# Binding the KH type-2 domain of Pseudomonas aeruginosa uS3

An exposed strand needs hydrogen-bond partners, nonpolar side chains beside it need cover, and the surrounding charges need either water or an opposite charge. An antibody Fv faced all of these demands at one site on the KH type-2 domain of small ribosomal subunit protein uS3 from Pseudomonas aeruginosa.

Target sequence: VREYLQDKLKSASVSRIDIHRPAQTARITIHTARPGIVIGKKGEDVEKLRQDLTKQMGVPVHINIEEIR

Starting Fv: VH: QVQLVESGGGVVRPGRSLRLSCAASGFTFLVHGMNWVRQAPGKGLEWVAYISYDGSEKYYRDSVKGRFTISRDDSKNTLYLQMNSLRTEDTAVYYCARSGPWTVRRRGALITFGVWGLGTTVTVSS VL: DIVMTQSPLSLSVTPGEPASISCRSSQSLLLDKAVSFLDWYLQKPGHSPQLLIYLVSNRASGVPDRFSGSGSGTEYTLKISRVEAEDVGVYYCMQGLQIPPTFGQGTKLEIK

The predicted pose of the binder on its target:
């Protein structure tokens, strides 16, 4: 999962990825200087990422995007 | 089938309280932020409050801060709005609305109200 | 607060003809020069609002392709290529970039 995210987010200035799996869900926090790049022009990039993670992890996924300064 | 159903509206005098509930079904409640949006008679839409998917962030419109409290009970798939010290200007239909399963923290990521409830009417009059 | 201004506030359209609704924001809705946080909602008479277009140009599930959205920065447009009777109602734009999220005043669309 972590390697997958690091590969997909190379261009988004990601400094840290936190993964937490409470109560049959997954919470992914992506720390980035550029939240808009993670989201993508039409929101397609973040939604695709969430869907792919849902398949890989087998549980519903929430993605937090944390802006770093 | 994704559904949101509000209840708890009614007619009350100014200064009284009401508690609204929103029952959610057909989706994983735990991964979505939730909102209340209201509409005064003959008027446009007005956002009221937001609670994040994990309950860690709550935001309110200025005119209801200190009077209204948003909360969620994930074991019951239910969103709540406790409305205290009601005023005539709080008269509206109140909708619950679901946010998406991703957020930008501290910005609220309140970008889209993808699913709306049926609404419950609150009338505050003397 | 970001102020959202719609025009026109009322439209009367002959069935089969196009319609266009404008929405202007008091400040840019663009995040990181990448994505704009502008949605369109339709409230049909007697019904709850429903999502029509999100993030400028994405149609929500079940929304016919005669609806399209465009724009950037502070100016956004919803177009209906051929208005049908079922399209009557009030259209709202909304910004979701910052708290509080804010709606335009609404544009009432009627059939001539």
């Amino acid at each position: 999962v972590r390697e997958y995210l690091q590969d997909k987010l190379k261009s988004a200035s990601v400094s840290r990825i936190d993964i937490h799996r409470p109560a049959q869900t997954a919470r992914i926090t992506i720390h980035t200087a550029r939240p808009g790049i993670v989201i993508g022009k039409k929101g397609e990039d973040v939604e695709k990422l969430r869907q792919d993670l849902t398949k890989q992890m087998g549980v519903p996924v929430h993605i937090n995007i944390e802006e770093i300064r | 089938q994704v559904q949101l159903v509000e209840s708890g509206g009614g007619v009350v005098r100014p200064g009284r309280s009401l508690r609204l509930s929103c029952a959610a079904s057909g989706f994983t409640f735990l991964v979505h932020g939730m909102n209340w949006v209201r509409q005064a008679p003959g008027k446009g839409l007005e956002w009221v409050a937001y609670i994040s998917y994990d309950g860690s962030e709550k935001y309110y419109r200025d005119s209801v801060k200190g009077r209204f409290t948003i909360s969620r009970d994930d074991s019951k798939n239910t969103l709540y709005l406790q409305m205290n010290s009601l005023r005539t200007e709080d008269t509206a239909v109140y909708y619950c609305a679901r946010s998406g399963p991703w957020t930008v923290r501290r910005r609220g990521a309140l970008i889209t109200f993808g699913v709306w409830g049926l609404g419950t009417t609150v009338t505050v009059s003397s | 607060d970001i102020v959202m201004t719609q025009s026109p506030l009322s439209l009367s359209v002959t069935p089969g003809e196009p319609a266009s609704i404008s929405c202007r924001s008091s400040q840019s809705l663009l995040l990181d020069k990448a994505v704009s946080f502008l949605d369109w909602y339709l409230q049909k008479p007697g019904h709850s609002p429903q999502l029509l277009i999100y993030l400028v140009s994405n149609r929500a599930s079940g929304v016919p392709d005669r609806f399209s959205g465009s724009g950037s920065g502070t100016e956004y447009t919803l177009k209906i290529s051929r208005v049908e009777a079922e399209d009557v109602g009030v259209y709202y734009c909304m910004q979701g970039l910052q708290i509080p999220p804010t709606f335009g005043q609404g544009t009432k669309l009627e059939i001539k």

All structures and outcomes here were computed, and none was tested experimentally. The prefixes H: and L: mark the binder's heavy and light chains, and target residues have no prefix. Numbering is sequential along each chain. Each variant was made from, and compared with, the best design so far, called the reference.

## CDR-L1 and the helix-loop surface

The predicted effect of leucine in place of L:Val35 on affinity was detrimental. Valine had rested against Ile39 and Lys41, whereas the longer leucine met Ile39 and Lys42. L:Asp32 gained a salt bridge to Arg34, but H:Arg107 lost its bridge to Glu67 and L:Leu31 left Gly36. The altered shape may have disturbed the neighbouring fit, and valine stayed.

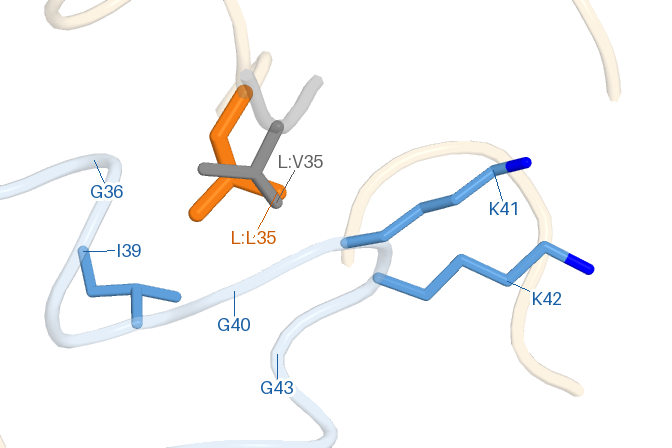
Leucine (orange) in place of L:Val35 (gray), with target residues including Ile39, Lys41 and Lys42 in blue. Dashes in these pictures mark polar contacts in a single prediction; the discussion ignores those that don't recur across predictions.

## The strand edge and Pro60

With tryptophan introduced in place of H:Thr103, in CDR-H3, modelled affinity fell sharply. Threonine had paired its backbone with Ile63 and Ile65 while hydrogen-bonding to His62 and Asn64. The variant could not be placed reliably on the target, so its contacts were unknown. The bulky indole plausibly obstructed the pairing.

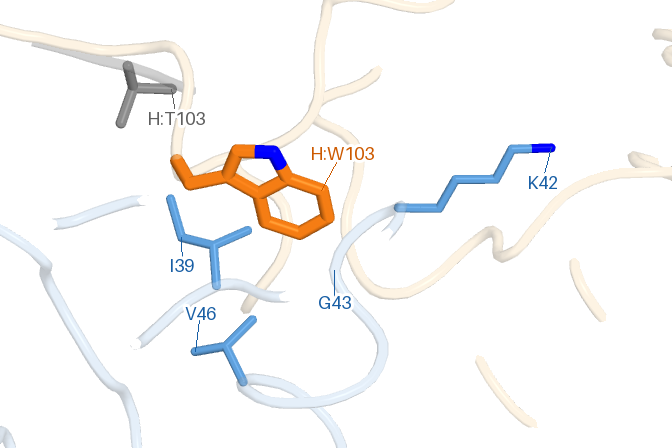
Tryptophan in place of H:Thr103, with the old binder overlaid on the new pose and Ile39, Lys42 and Val46 shown.

Tyrosine in place of H:Thr103 probably left the binder holding less tightly, according to the prediction. It lay against Asn64 and kept the backbone pairing with Ile65, but lost that with Ile63, along with threonine's side-chain hydrogen bonds. Both aromatic results suggested that a small, β-branched, polar residue suited this strand edge better.

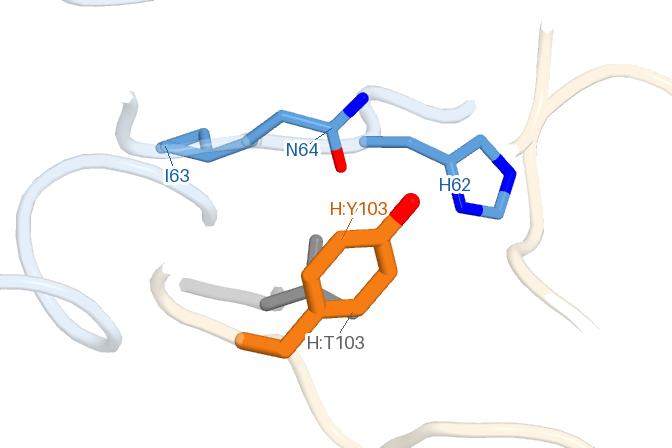
Tyrosine in place of H:Thr103, beside His62, Ile63 and Asn64.

Methionine in place of H:Thr28, in CDR-H1, was predicted to roughly preserve the reference's affinity. Either side chain touched Pro60, so the extra length apparently added little. Elsewhere, L:Phe37 reached Ile39 while H:Val31 lost packing against Val61 and His62. Threonine was retained.

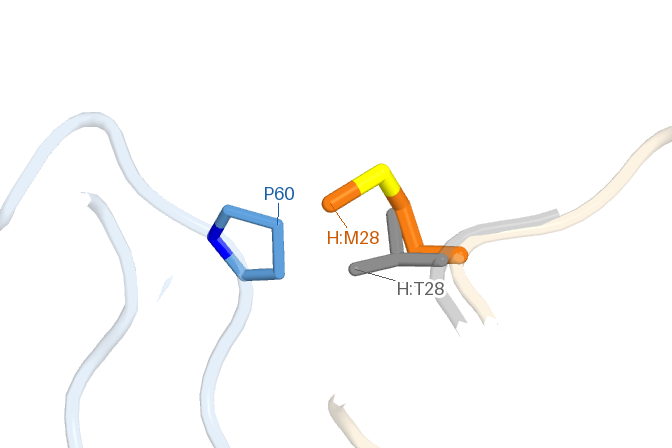
Methionine in place of H:Thr28, next to Pro60.

A binder carrying asparagine in place of H:Pro101 and lysine in place of H:Val104 was expected to lose affinity. Proline had contacted Arg50 and made backbone hydrogen bonds to His62 and Ile63, but asparagine only grazed Val46 and Ile63. Where valine had covered Ile65, lysine leaned on Glu66 and paired its backbone with Ile65 and Glu67. The whole binder shifted, and neither CDR-H3 substitution could be blamed alone.

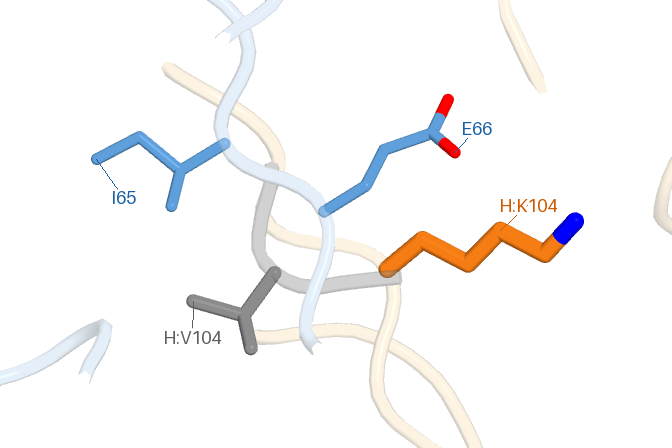
Lysine in place of H:Val104 near Ile65 and Glu66, with the old binder overlaid on the new pose.

## The nonpolar patch around Val46

The computed effect on affinity of phenylalanine in place of H:Trp102 was unfavourable. The smaller ring still met Ile39, Val46 and Ile63, but H:Val31 lost packing against Val61 and His62, and H:Pro101 left Arg50. Phenylalanine may have seated CDR-H3 differently between the target's helices and strand.

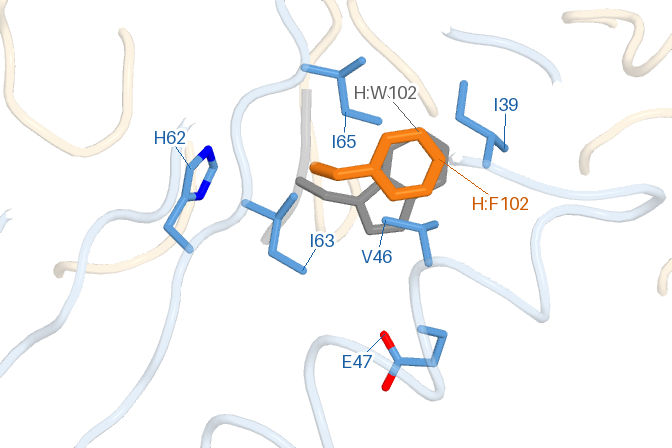
Phenylalanine in place of H:Trp102, among Ile39, Val46 and Ile63.

With asparagine in place of H:Trp102, predicted affinity fell slightly. Of tryptophan's partners, asparagine kept only Val46, but its amide hydrogen-bonded to Glu47, and H:Leu110 came against Ile39. These gains may have partly offset the missing ring. Tryptophan stayed.

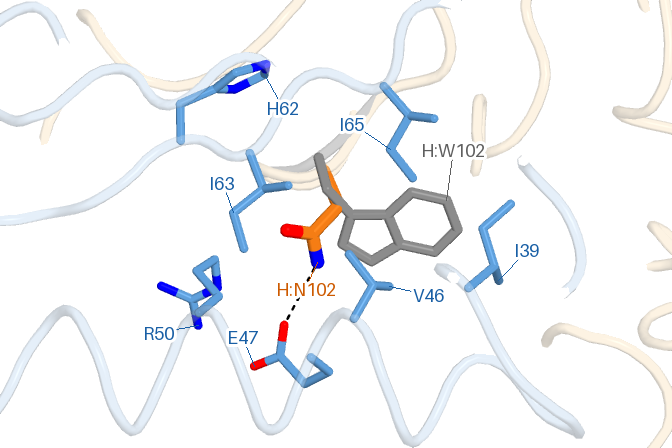
Asparagine in place of H:Trp102, with Ile39, Val46 and Glu47.

## The flanks and the patch between them

Aspartate in place of L:Ala34, in CDR-L1, probably left binding slightly tighter in the model. It kept alanine's contact with Gly36 and added a salt bridge to the target's Arg34, while L:Leu31 lost touch with Gly36. Charge pairing was the likely benefit, and this variant became the reference.

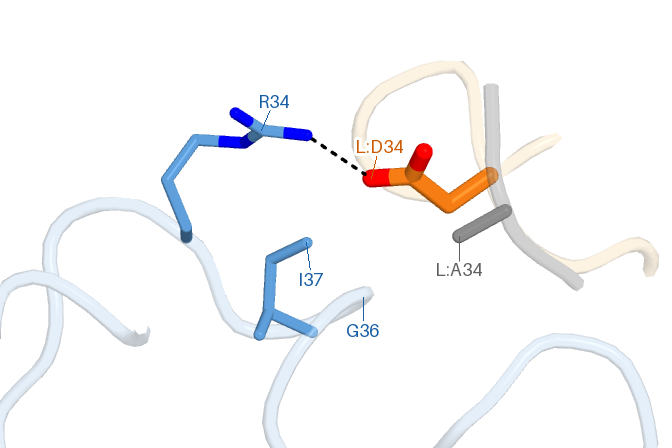
Aspartate in place of L:Ala34, with the target's Arg34, Gly36 and Ile37.

Compared with this new reference, phenylalanine in place of H:Thr28 was predicted to leave affinity about the same. Like threonine and methionine, it contacted Pro60, suggesting that this position tolerated bulk without rewarding it. The substitution was not kept.

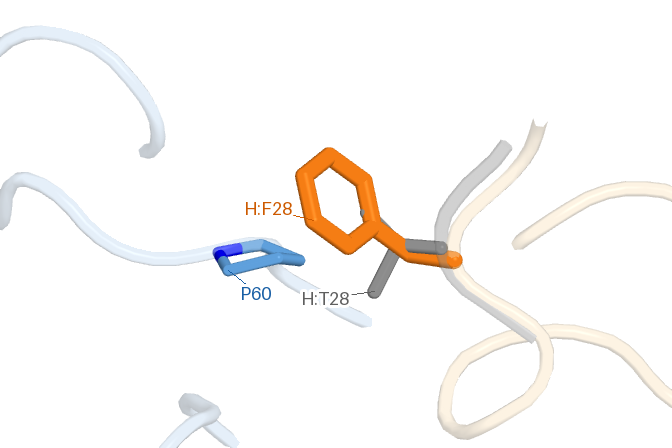
Phenylalanine in place of H:Thr28, next to Pro60.

If the new reference carried phenylalanine in place of H:Trp102, its affinity was expected to fall. Again the ring retained Ile39, Val46 and Ile63, and again H:Val31 lost packing against Val61 and His62. New contacts, including a salt bridge from H:Arg106 to Glu67, apparently did not compensate.

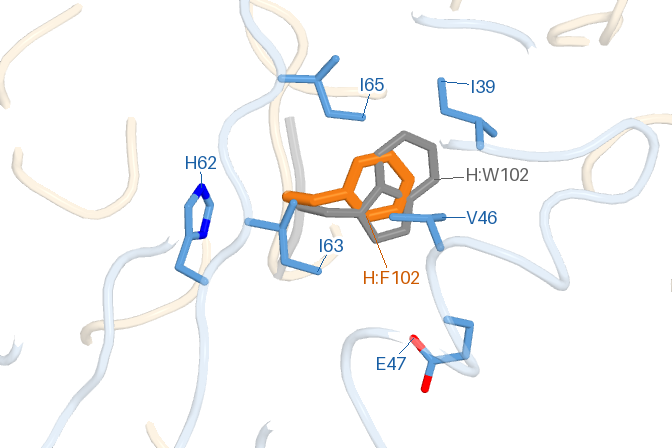
Phenylalanine in place of H:Trp102, with Ile39, Val46, Ile63 and Ile65.

Essentially no effect on affinity was expected from valine in place of H:Trp102 together with isoleucine in place of L:Phe37. Valine reached only Val46, and isoleucine made no lasting contact where phenylalanine had brushed Ile39. Gains elsewhere, including H:Val104 against Pro35 and a hydrogen bond from H:Tyr53 to Arg27, may have balanced the losses. The separate effects were unresolved, and neither substitution was carried forward.

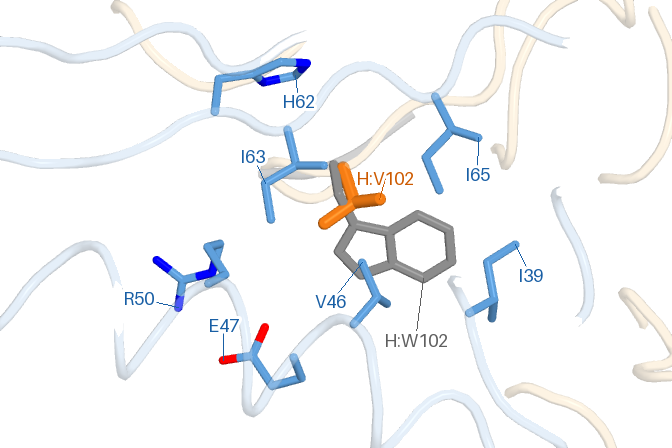
Valine in place of H:Trp102, with Ile39, Val46 and Ile63.

With isoleucine introduced in place of L:Asp32, in CDR-L1, computed affinity dropped. Both residues lay against Pro35, and the variant even gained contacts elsewhere, so the contacts did not explain the result. Aspartate remained.

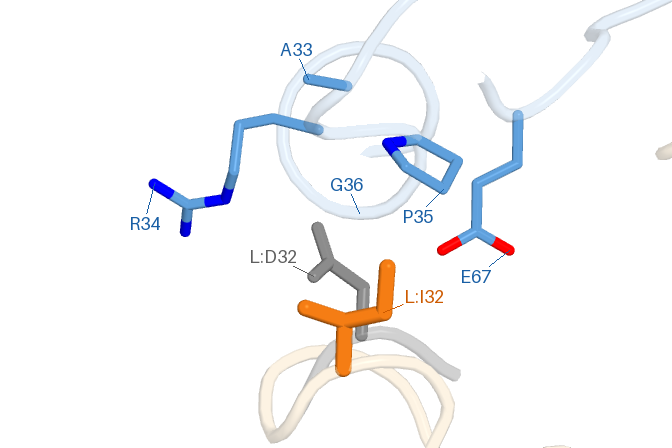
Isoleucine in place of L:Asp32, near Arg34, Pro35 and Glu67.

## Polar groups around His62

Glutamine in place of H:Pro101 probably tightened binding, by the model's estimate. It preserved the contact with Arg50 and the backbone hydrogen bonds to His62 and Ile63. Its side chain also hydrogen-bonded to the backbone of Val61, which proline's ring could not do. That bond plausibly explained the gain, and the variant became the reference.

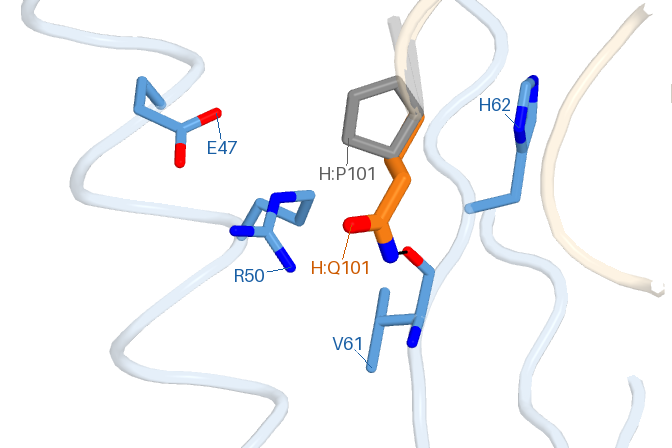
Glutamine in place of H:Pro101, with Arg50, Val61 and His62.

Against that reference, glutamate in place of H:Tyr53 plus leucine in place of H:Val104 was predicted to enhance affinity. In CDR-H2, tyrosine had rested on Arg27, His62 and Asn64, hydrogen-bonding to the last. Glutamate formed a salt bridge with Arg27 and hydrogen bonds with both His62 and Asn64. Leucine kept Ile65 and exchanged Ile39 for Pro35, while H:Arg105 lost its bridge to Glu66. Better charge pairing, better nonpolar fit or both could have contributed, and the pair was kept.

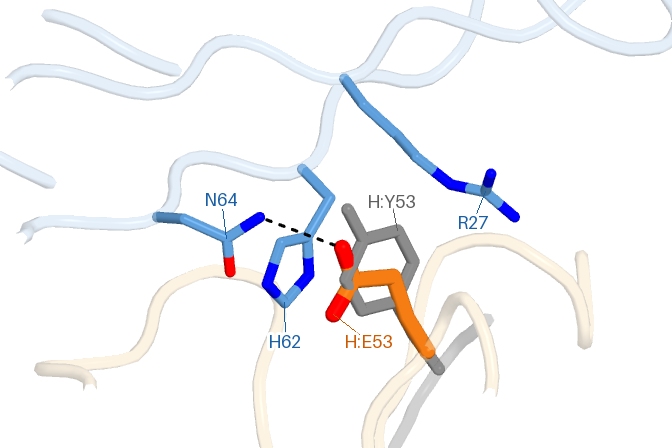
Glutamate in place of H:Tyr53, with Arg27, His62 and Asn64.

## The whole interface

The best design combined L:Asp34, H:Gln101, H:Glu53 and H:Leu104. It was predicted to bind far better than the starting Fv, with a confidently modelled interface.

Final Fv: VH: QVQLVESGGGVVRPGRSLRLSCAASGFTFLVHGMNWVRQAPGKGLEWVAYISEDGSEKYYRDSVKGRFTISRDDSKNTLYLQMNSLRTEDTAVYYCARSGQWTLRRRGALITFGVWGLGTTVTVSS VL: DIVMTQSPLSLSVTPGEPASISCRSSQSLLLDKDVSFLDWYLQKPGHSPQLLIYLVSNRASGVPDRFSGSGSGTEYTLKISRVEAEDVGVYYCMQGLQIPPTFGQGTKLEIK

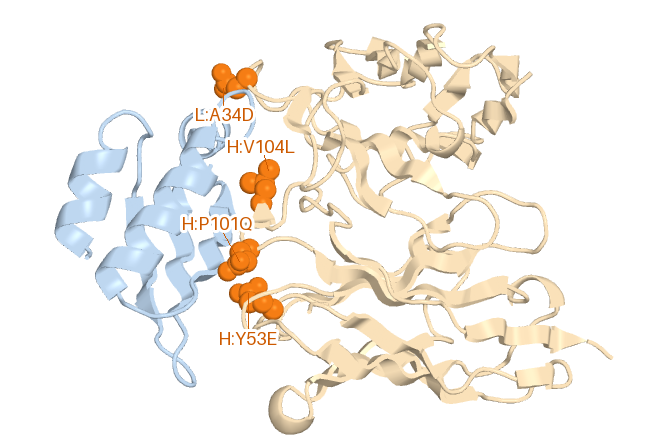
The final complex, with the target pale blue, the binder pale orange and side chains that differ from the start as orange spheres.

The predictions favoured a CDR-H3 backbone paired with Ile63 and Ile65, with glutamine at H:101 reaching Val61 and a compact threonine at H:103. Nonpolar cover came from H:Val31 along the strand and from H:Trp102, H:Leu104 and L:Val35 beside the helices. Tryptophan was preferred at H:102, although size alone did not explain the results there. Acidic residues suited the arginine-bearing flanks, with two cautions: H:Glu53 was tried only alongside H:Leu104, and the bridge from L:Asp34 to Arg34 was absent from the final model.

Extra bulk at H:28 offered no predicted gain. The models disfavoured large aromatics at H:103, phenylalanine at H:102, leucine at L:35, isoleucine at L:32, and asparagine at H:101 combined with lysine at H:104. Overall, they favoured adding polar partners while leaving the strand pairing intact.